Researcher: The target is tRNA 2-thiouridine synthesizing protein B from Thalassotalea, or possibly one domain of it: MTTLHLIRDSVLINNTITLALTNLAPDDVIVLLDDGCYNVNQDFIKEIQIKVPYTQCFAIEPHMRARSLPTTNLNLISYSDLLDLLFNHNNVITWQ

The starting binder is a nanobody, numbered sequentially along its chain: EVQLVESGGGLVQAGGSLRLSCVASGISLSGDILAWYRQPPGNERDWVATILDDTTRYADSVKGRFTVSRDNAKNTLYLQMNSLEPEDTATYYCWDLLNNIWGQGTLVTVSS

The predicted pose of the binder on its target:
């Protein structure tokens, strides 16, 4: 059973992403959205990749572009892709 | 206080239409992932439709008959139900996925 983790806040605002990382199992999927997209400017990707492969780490492209964040070195997904992920996972946790 | 309140349910004849509303207070629905579920009498809650921004998804049983939409200015989620069948009889709930908040439900009864 895999969990889909939705990260809405930056580590600069609170530590909910740190809590998410302690609950991240090897087969889990993580998606950055809203202000969670700002975590791309930290060593966050390296910390996630200790626990899960790069292919399980995503960010919502419209949210990244709205924040003028770099779109390289991260798997960007559309709103449609996010809805597909939600449909295919029985466990979804929102960290905020 | 954060609340979702459904309305618009009622008794309707097969083939008819209803429009359900879900009004949010204490939170903004903009940018959120919103869904409709329904619970037929004596059964589990079933997924009906989901909307994120303008992207929508529907259960096979309602495709082509139901339309989910939202009005951010009114902080309201809608479900337009057309060509209703007796099998659509259920209590309909709106759900805010990101905040994990459910409404109290509105009953729809479709009679022949």
């Amino acid at each position: 059973m895999t969990t889909l983790h939705l990260i809405r806040d930056s580590v600069l605002i609170n530590n909910t992403i740190t809590l998410a990382l302690t609950n991240l199992a090897p087969d889990d999927v993580i998606v950055l959205l809203d202000d969670g997209c700002y975590n791309v400017n930290q060593d966050f990707i390296k910390e996630i990749q200790i626990k899960v492969p790069y292919t399980q780490c995503f960010a919502i492209e419209p949210h990244m572009r709205a924040r003028s964040l770099p779109t390289t070195n991260l798997n960007l997904i559309s709103y449609s892709d996010l809805l597909d992920l939600l449909f295919n996972h029985n466990n979804v946790i929102t960290w905020q | 206080e954060v609340q979702l309140v459904e309305s618009g349910g009622g008794l309707v004849q097969a083939g008819g239409s209803l429009r359900l509303s879900c009004v949010a207070s204490g939170i903004s629905l903009s940018g959120d992932i919103l869904a409709w579920y329904r619970q037929p009498p004596g059964n589990e809650r079933d997924w009906v439709a989901t909307i994120l921004d303008d992207t929508t998804r529907y259960a096979d049983s309602v495709k082509g008959r139901f339309t989910v939409s939202r009005d951010n200015a009114k902080n309201t989620l809608y479900l337009q139900m057309n060509s209703l069948e007796p099998e659509d009889t259920a209590t309909y709930y709106c759900w805010d996925l990101l905040n994990n908040i459910w409404g109290q439900g509105t009953l729809v009864t479709v009679s022949s």

Where do they meet?

Modeller: The target offers helical residues Y79, S80, L82, L83, D84, L86 and F87, strand residues L6, L33 and T94, and loop residues R8, D34 and Q96. The binder's CDR2 lies along the helical part, while CDR3 reaches toward the strands and loops. All structures and outcomes here are model predictions, untested by experiment.

Researcher: The first step pairs binder swaps L29->I in CDR1 and L98->F in CDR3. Does that at least match the starting design?

Modeller: Yes, it is predicted to surpass it. Like the leucine, F98 packs against target R8 and L33 and hydrogen-bonds through its backbone to Q96, but it also reaches L6 and T94. Position 29 has no steady target contact either way. The ring plausibly fills the site better, though the swaps' effects cannot be separated. Both enter the working design, the best so far and the base for each next step.

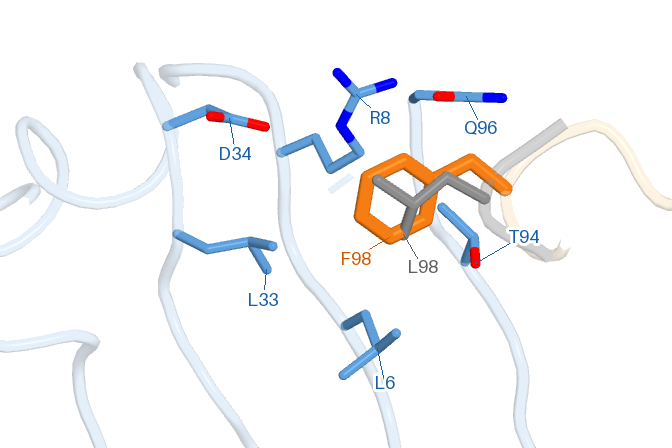
L98->F beside target L6, R8, L33 and T94, with the old side chain gray, the new one orange and target residues blue. In every panel, a dashed line is a polar contact in that particular model; the text goes by what most predictions agree on, which may be fewer bonds.

Researcher: How does F98->V, at the same spot, alter recognition of the target?

Modeller: Predicted recognition worsens sharply, and the binder has no reliable placement. Valine is also hydrophobic, but probably too short to span target L6, R8, L33 and T94. F98 stays.

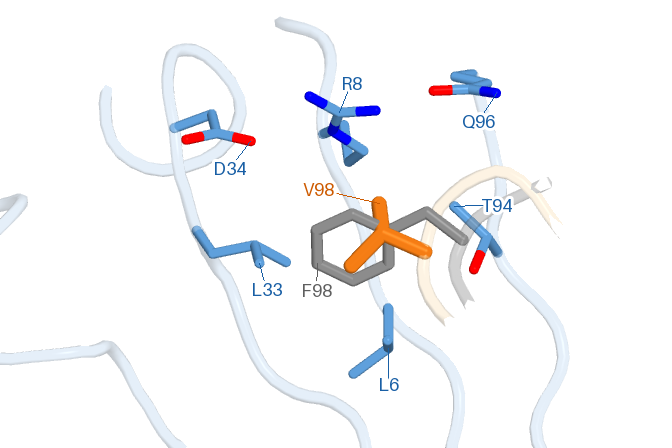
F98->V beside target L6, R8, L33 and T94.

Researcher: Is R57->G, in CDR2, a downgrade?

Modeller: Yes, a large predicted downgrade, leaving the binding mode uncertain. R57 hydrogen-bonds to target S80, including its backbone, forms a salt bridge with D84, and rests against S80, L83 and F87. Glycine has no side chain to do any of this, so R57 stays.

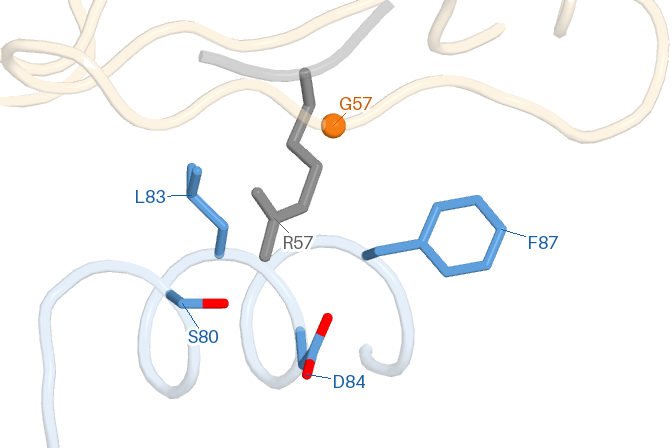
R57->G beside target S80, L83, D84 and F87.

Researcher: Does T55->L, also in CDR2, give the target a stronger partner?

Modeller: No, a much weaker one is predicted, with no dependable pose. T55 sits against target Y79, S80 and L83. Leucine branches farther from the backbone and may fit that space poorly. The threonine remains.

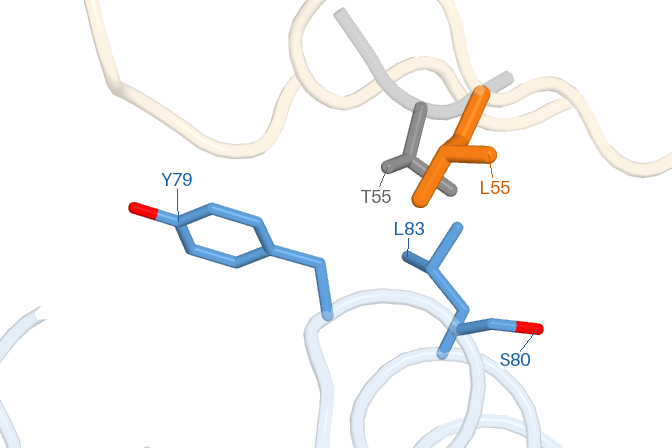
T55->L beside target Y79, S80 and L83.

Researcher: Would the CDR2 swap D53->E make binding worse or better?

Modeller: Better, as modelled, so E53 joins the working design. Both acids pack against target Y79, while binder T55 loses its contact with that ring. The longer side chain might sit more comfortably, but the contacts do not explain the gain.

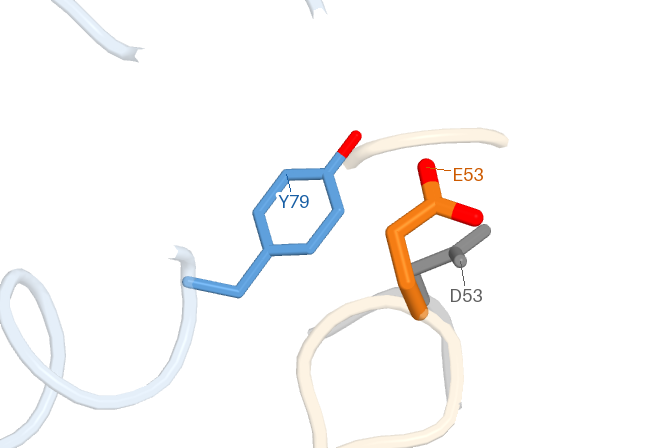
D53->E beside target Y79.

Researcher: How does F98->S stack up against the working design?

Modeller: Far behind in predicted binding, with no trustworthy pose. Small, polar serine presumably cannot replace the ring's packing against target L6, R8, L33 and T94. The swap is dropped.

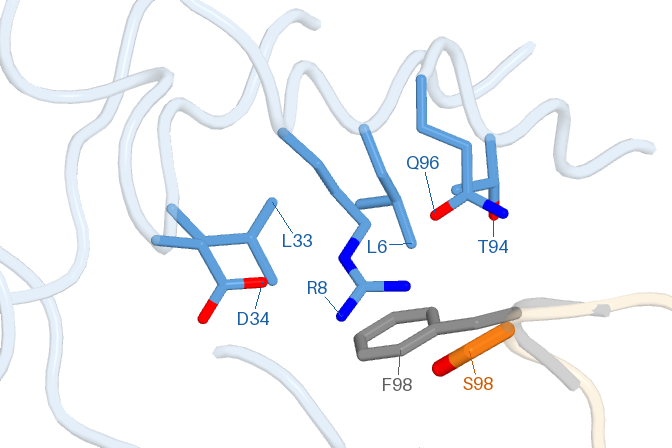
F98->S beside target L6, R8, L33 and T94.

Researcher: Does L52->M, in CDR2, clear the bar set by the working design?

Modeller: It is predicted to roughly match it. Leucine touches target Y79, L82 and L83. Methionine keeps Y79 and L82 but loses L83, while binder T55 regains Y79. A flexible hydrophobic chain seems adequate here, but without a gain L52 stays.

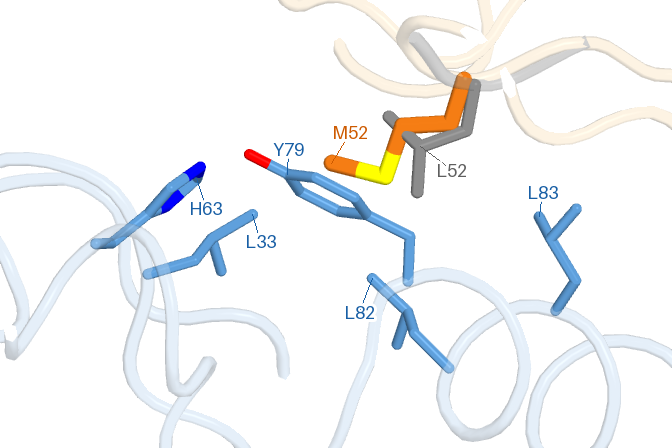
L52->M beside target Y79, L82 and L83.

Researcher: What do T50->G and T55->S together, both in CDR2, do to recognition?

Modeller: It worsens in the prediction. Position 50 only grazes target L83 and F87 either way. S55 gives up target L83, picks up Y79 and hydrogen-bonds to S80. Binder R57 now packs against target S80 and D84 but loses its hydrogen bonds to S80. Binder A35 gains target F87, and binder F98 loses target L6. That rearrangement may be the cost, but neither swap can be blamed alone. Neither is kept.

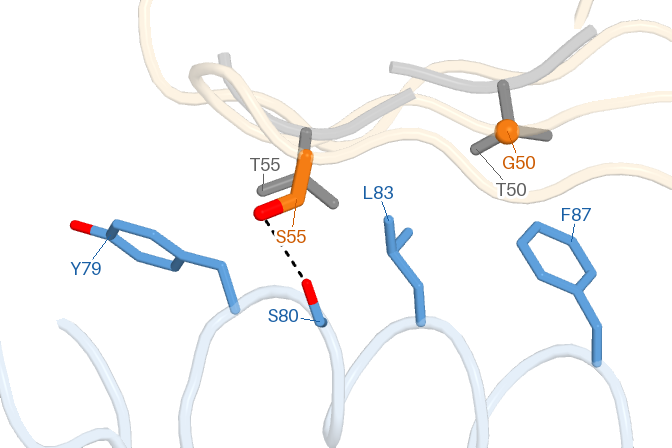
T50->G and T55->S beside target Y79, S80, L83 and F87.

Researcher: Should L97->R, in CDR3, count as a downgrade?

Modeller: No, it is essentially a lateral move in the model. Arginine packs against target L86 as leucine does, probably through its hydrocarbon stem, although binder F98 loses target L6. L97 stays.

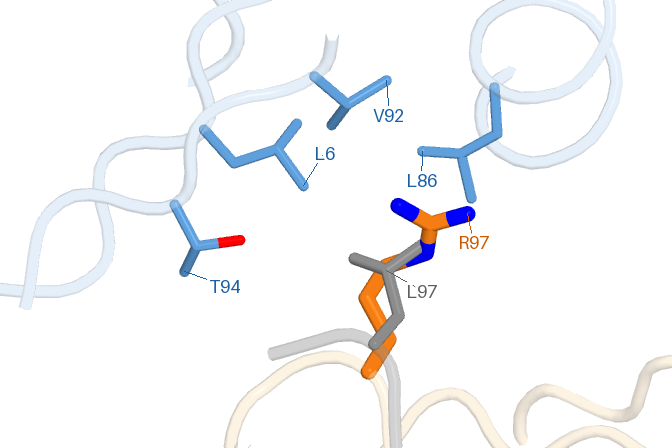
L97->R beside target L6, L86, V92 and T94.

Researcher: Does T55->I make a stronger partner?

Modeller: No, the prediction is an equivalent one, so T55 remains. Both residues pack against target S80 and L83. Isoleucine, unlike leucine, shares threonine's branching next to the backbone, which suggests that shape matters more here than the hydroxyl.

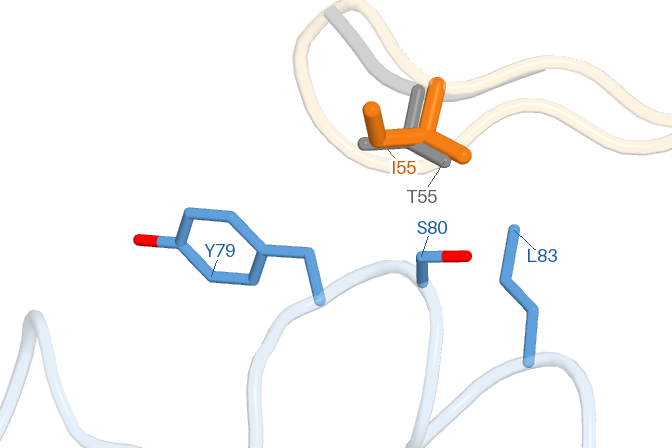
T55->I beside target Y79, S80 and L83.

Researcher: Would R57->I leave binding better or worse?

Modeller: Much worse, by prediction. Isoleucine keeps the packing against target L83 but loses F87, the hydrogen bonds to S80 and the salt bridge with D84. A hydrophobic contact alone appears insufficient, and R57 stays.

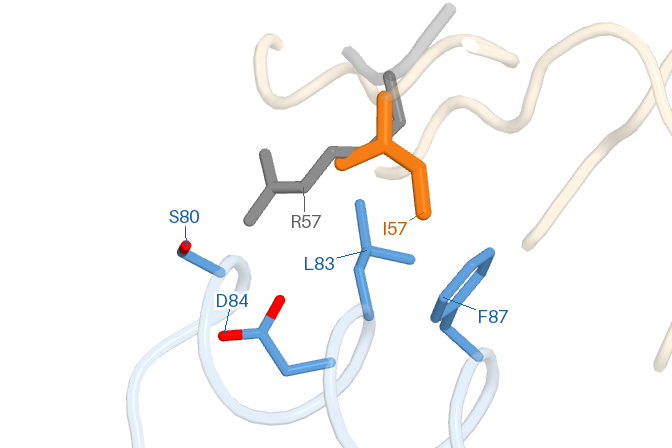
R57->I beside target S80, L83, D84 and F87.

Researcher: Where does D32->L, in CDR1, stand against the working design?

Modeller: Ahead of it in predicted binding, so L32 is carried forward. By this stage binder D32 forms a salt bridge with target R8, whereas leucine only brushes that residue. The contacts do not account for the gain. Possibly the bridge fails to repay the cost of pulling water away from the charges.

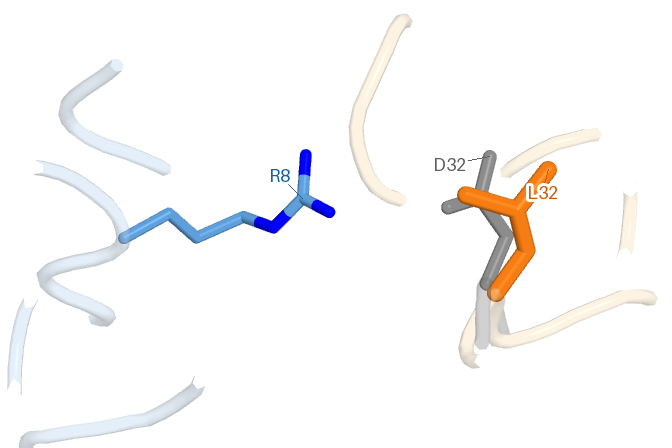
D32->L beside target R8.

Researcher: Is L97->G at least as good as this working design?

Modeller: No, it is predicted to fall far short. Glycine loses target L86 and only skims V92 and T94. Next door, binder F98 stops packing against target T94, and its backbone hydrogen bond moves from Q96 to T94. Binder I33 gains target L82. A substantial side chain at 97 seems to help hold CDR3 in position, so leucine stays.

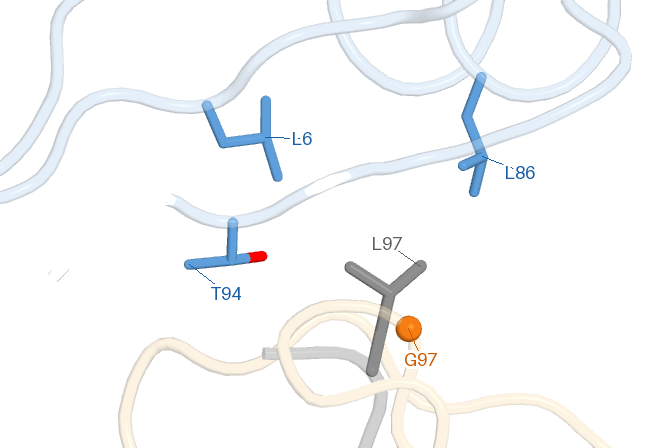
L97->G beside target L6, L86 and T94.

Researcher: How does E53->Y affect recognition?

Modeller: Predicted recognition is about the same. Tyrosine packs against target Y79 as glutamate does, while binder L52 loses target L83. A negative charge therefore looks unnecessary, but the ring brings no advantage, and E53 remains.

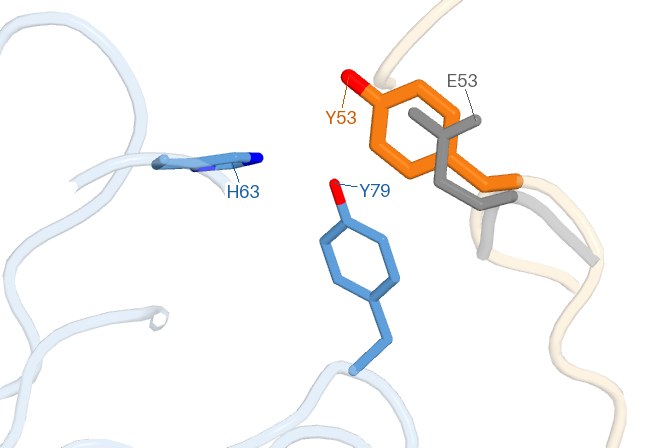
E53->Y beside target H63 and Y79.

Researcher: Is R57->K a step down?

Modeller: No, it is modelled as a sideways move. Lysine retains the salt bridge with target D84, a hydrogen bond to S80 and packing against L83. It loses F87 and the bond to the S80 backbone but packs against S80, and binder T50 gains target L83. Given the glycine and isoleucine results, a long, positive side chain seems to be what counts. R57 stays.

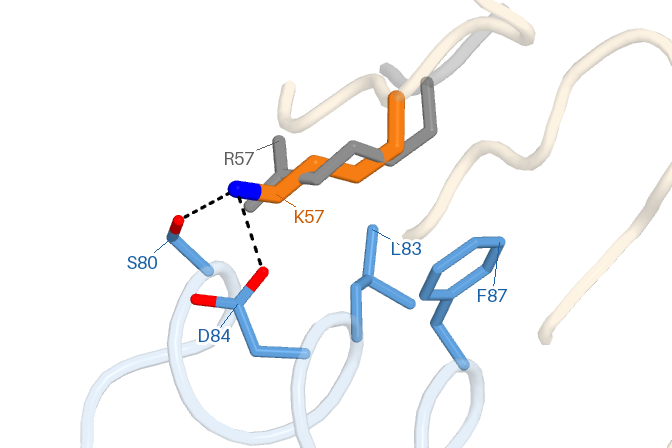
R57->K beside target S80, L83, D84 and F87.

Researcher: Do L97->G and F98->V together give the target a stronger partner?

Modeller: No, a far weaker one in the prediction. G97 loses target L86 and scarcely reaches V92 and T94. V98 packs only against target R8, with its backbone bonded to T94 instead of Q96. Binder I33 also loses target L86, while binder T50 gains target L83. Each swap already fares badly alone, and the pair is dropped.

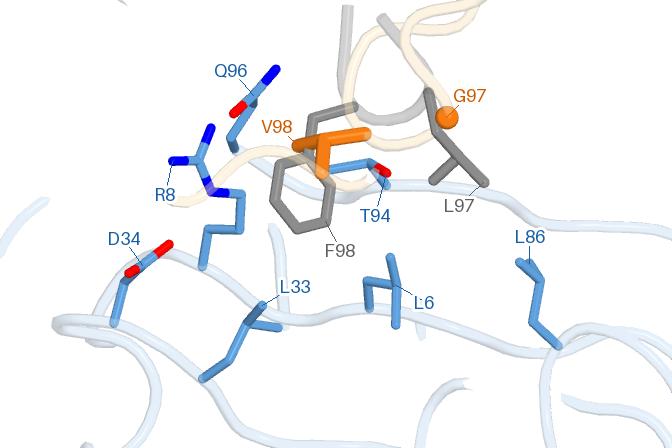
L97->G and F98->V beside target L6, R8, L33, L86 and T94.

Researcher: With L32 now in place, would F98->S make binding worse or better?

Modeller: Far worse again in the model, with no convincing placement. L32 apparently cannot make up for losing the ring against target L6, R8, L33 and T94. F98 stays.

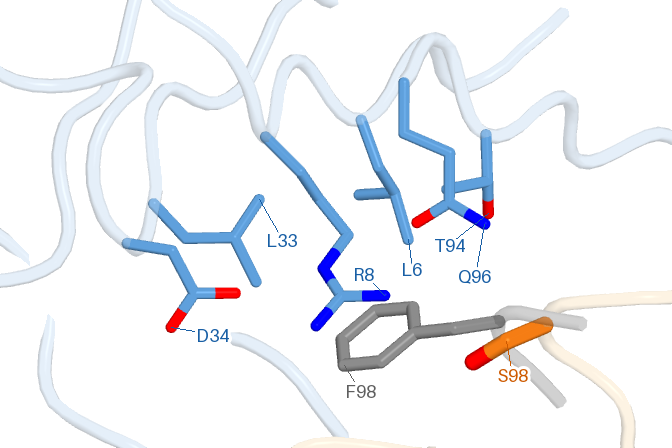
F98->S beside target L6, R8, L33 and T94.

Researcher: How does L52->F compare with the working design?

Modeller: Predicted binding is roughly level. Leucine here packs against target Y79 and L83, and phenylalanine adds L82 with no clear benefit. As with methionine, this patch seems to accept different hydrophobic shapes. L52 remains.

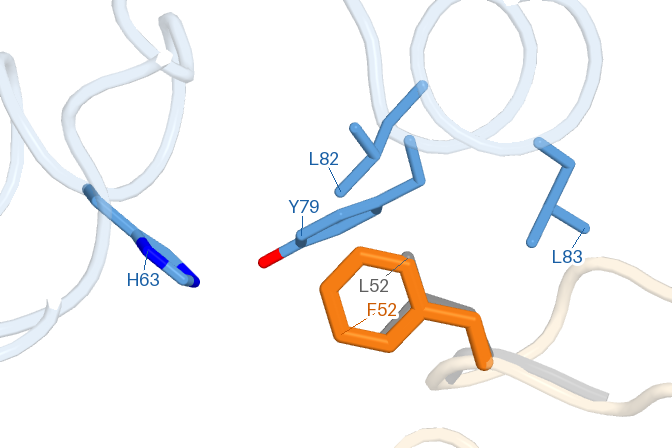
L52->F beside target Y79, L82 and L83.

Researcher: Which design is best overall?

Modeller: The one carrying L29->I, D32->L, D53->E and L98->F. It is predicted to bind far better than the start, with a confidently modelled interface. Its sequence is: EVQLVESGGGLVQAGGSLRLSCVASGISISGLILAWYRQPPGNERDWVATILEDTTRYADSVKGRFTVSRDNAKNTLYLQMNSLEPEDTATYYCWDLFNNIWGQGTLVTVSS

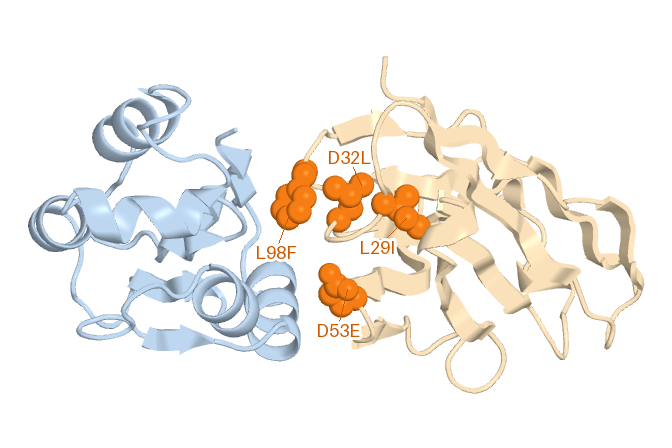
The whole final complex, with the target pale blue, the binder pale orange and side chains that differ from the start as orange spheres.

Researcher: What does this target want from a binder?

Modeller: The predictions favor two anchors. One is phenylalanine at binder position 98, spanning target L6, R8, L33 and T94, with its backbone bonded to Q96. The other is arginine or lysine at 57, engaging target S80 and D84.

Around them, the predictions favor a sizeable hydrophobic residue at 52 against target Y79, threonine or isoleucine at 55 against S80 and L83, and a long side chain at 97 against L86. Glutamate or tyrosine suits 53, and leucine is preferred to aspartate at 32. Binder I33, W47 and N99 contact target L86, F87 and Q96 respectively, but go unvaried, so their preferences are unknown.

The predictions argue against valine or serine at 98, glycine or isoleucine at 57, glycine at 97, leucine at 55, and G50 paired with S55. They also caution against judging by contacts alone, since an added contact can bring nothing and giving up a salt bridge can come with a gain.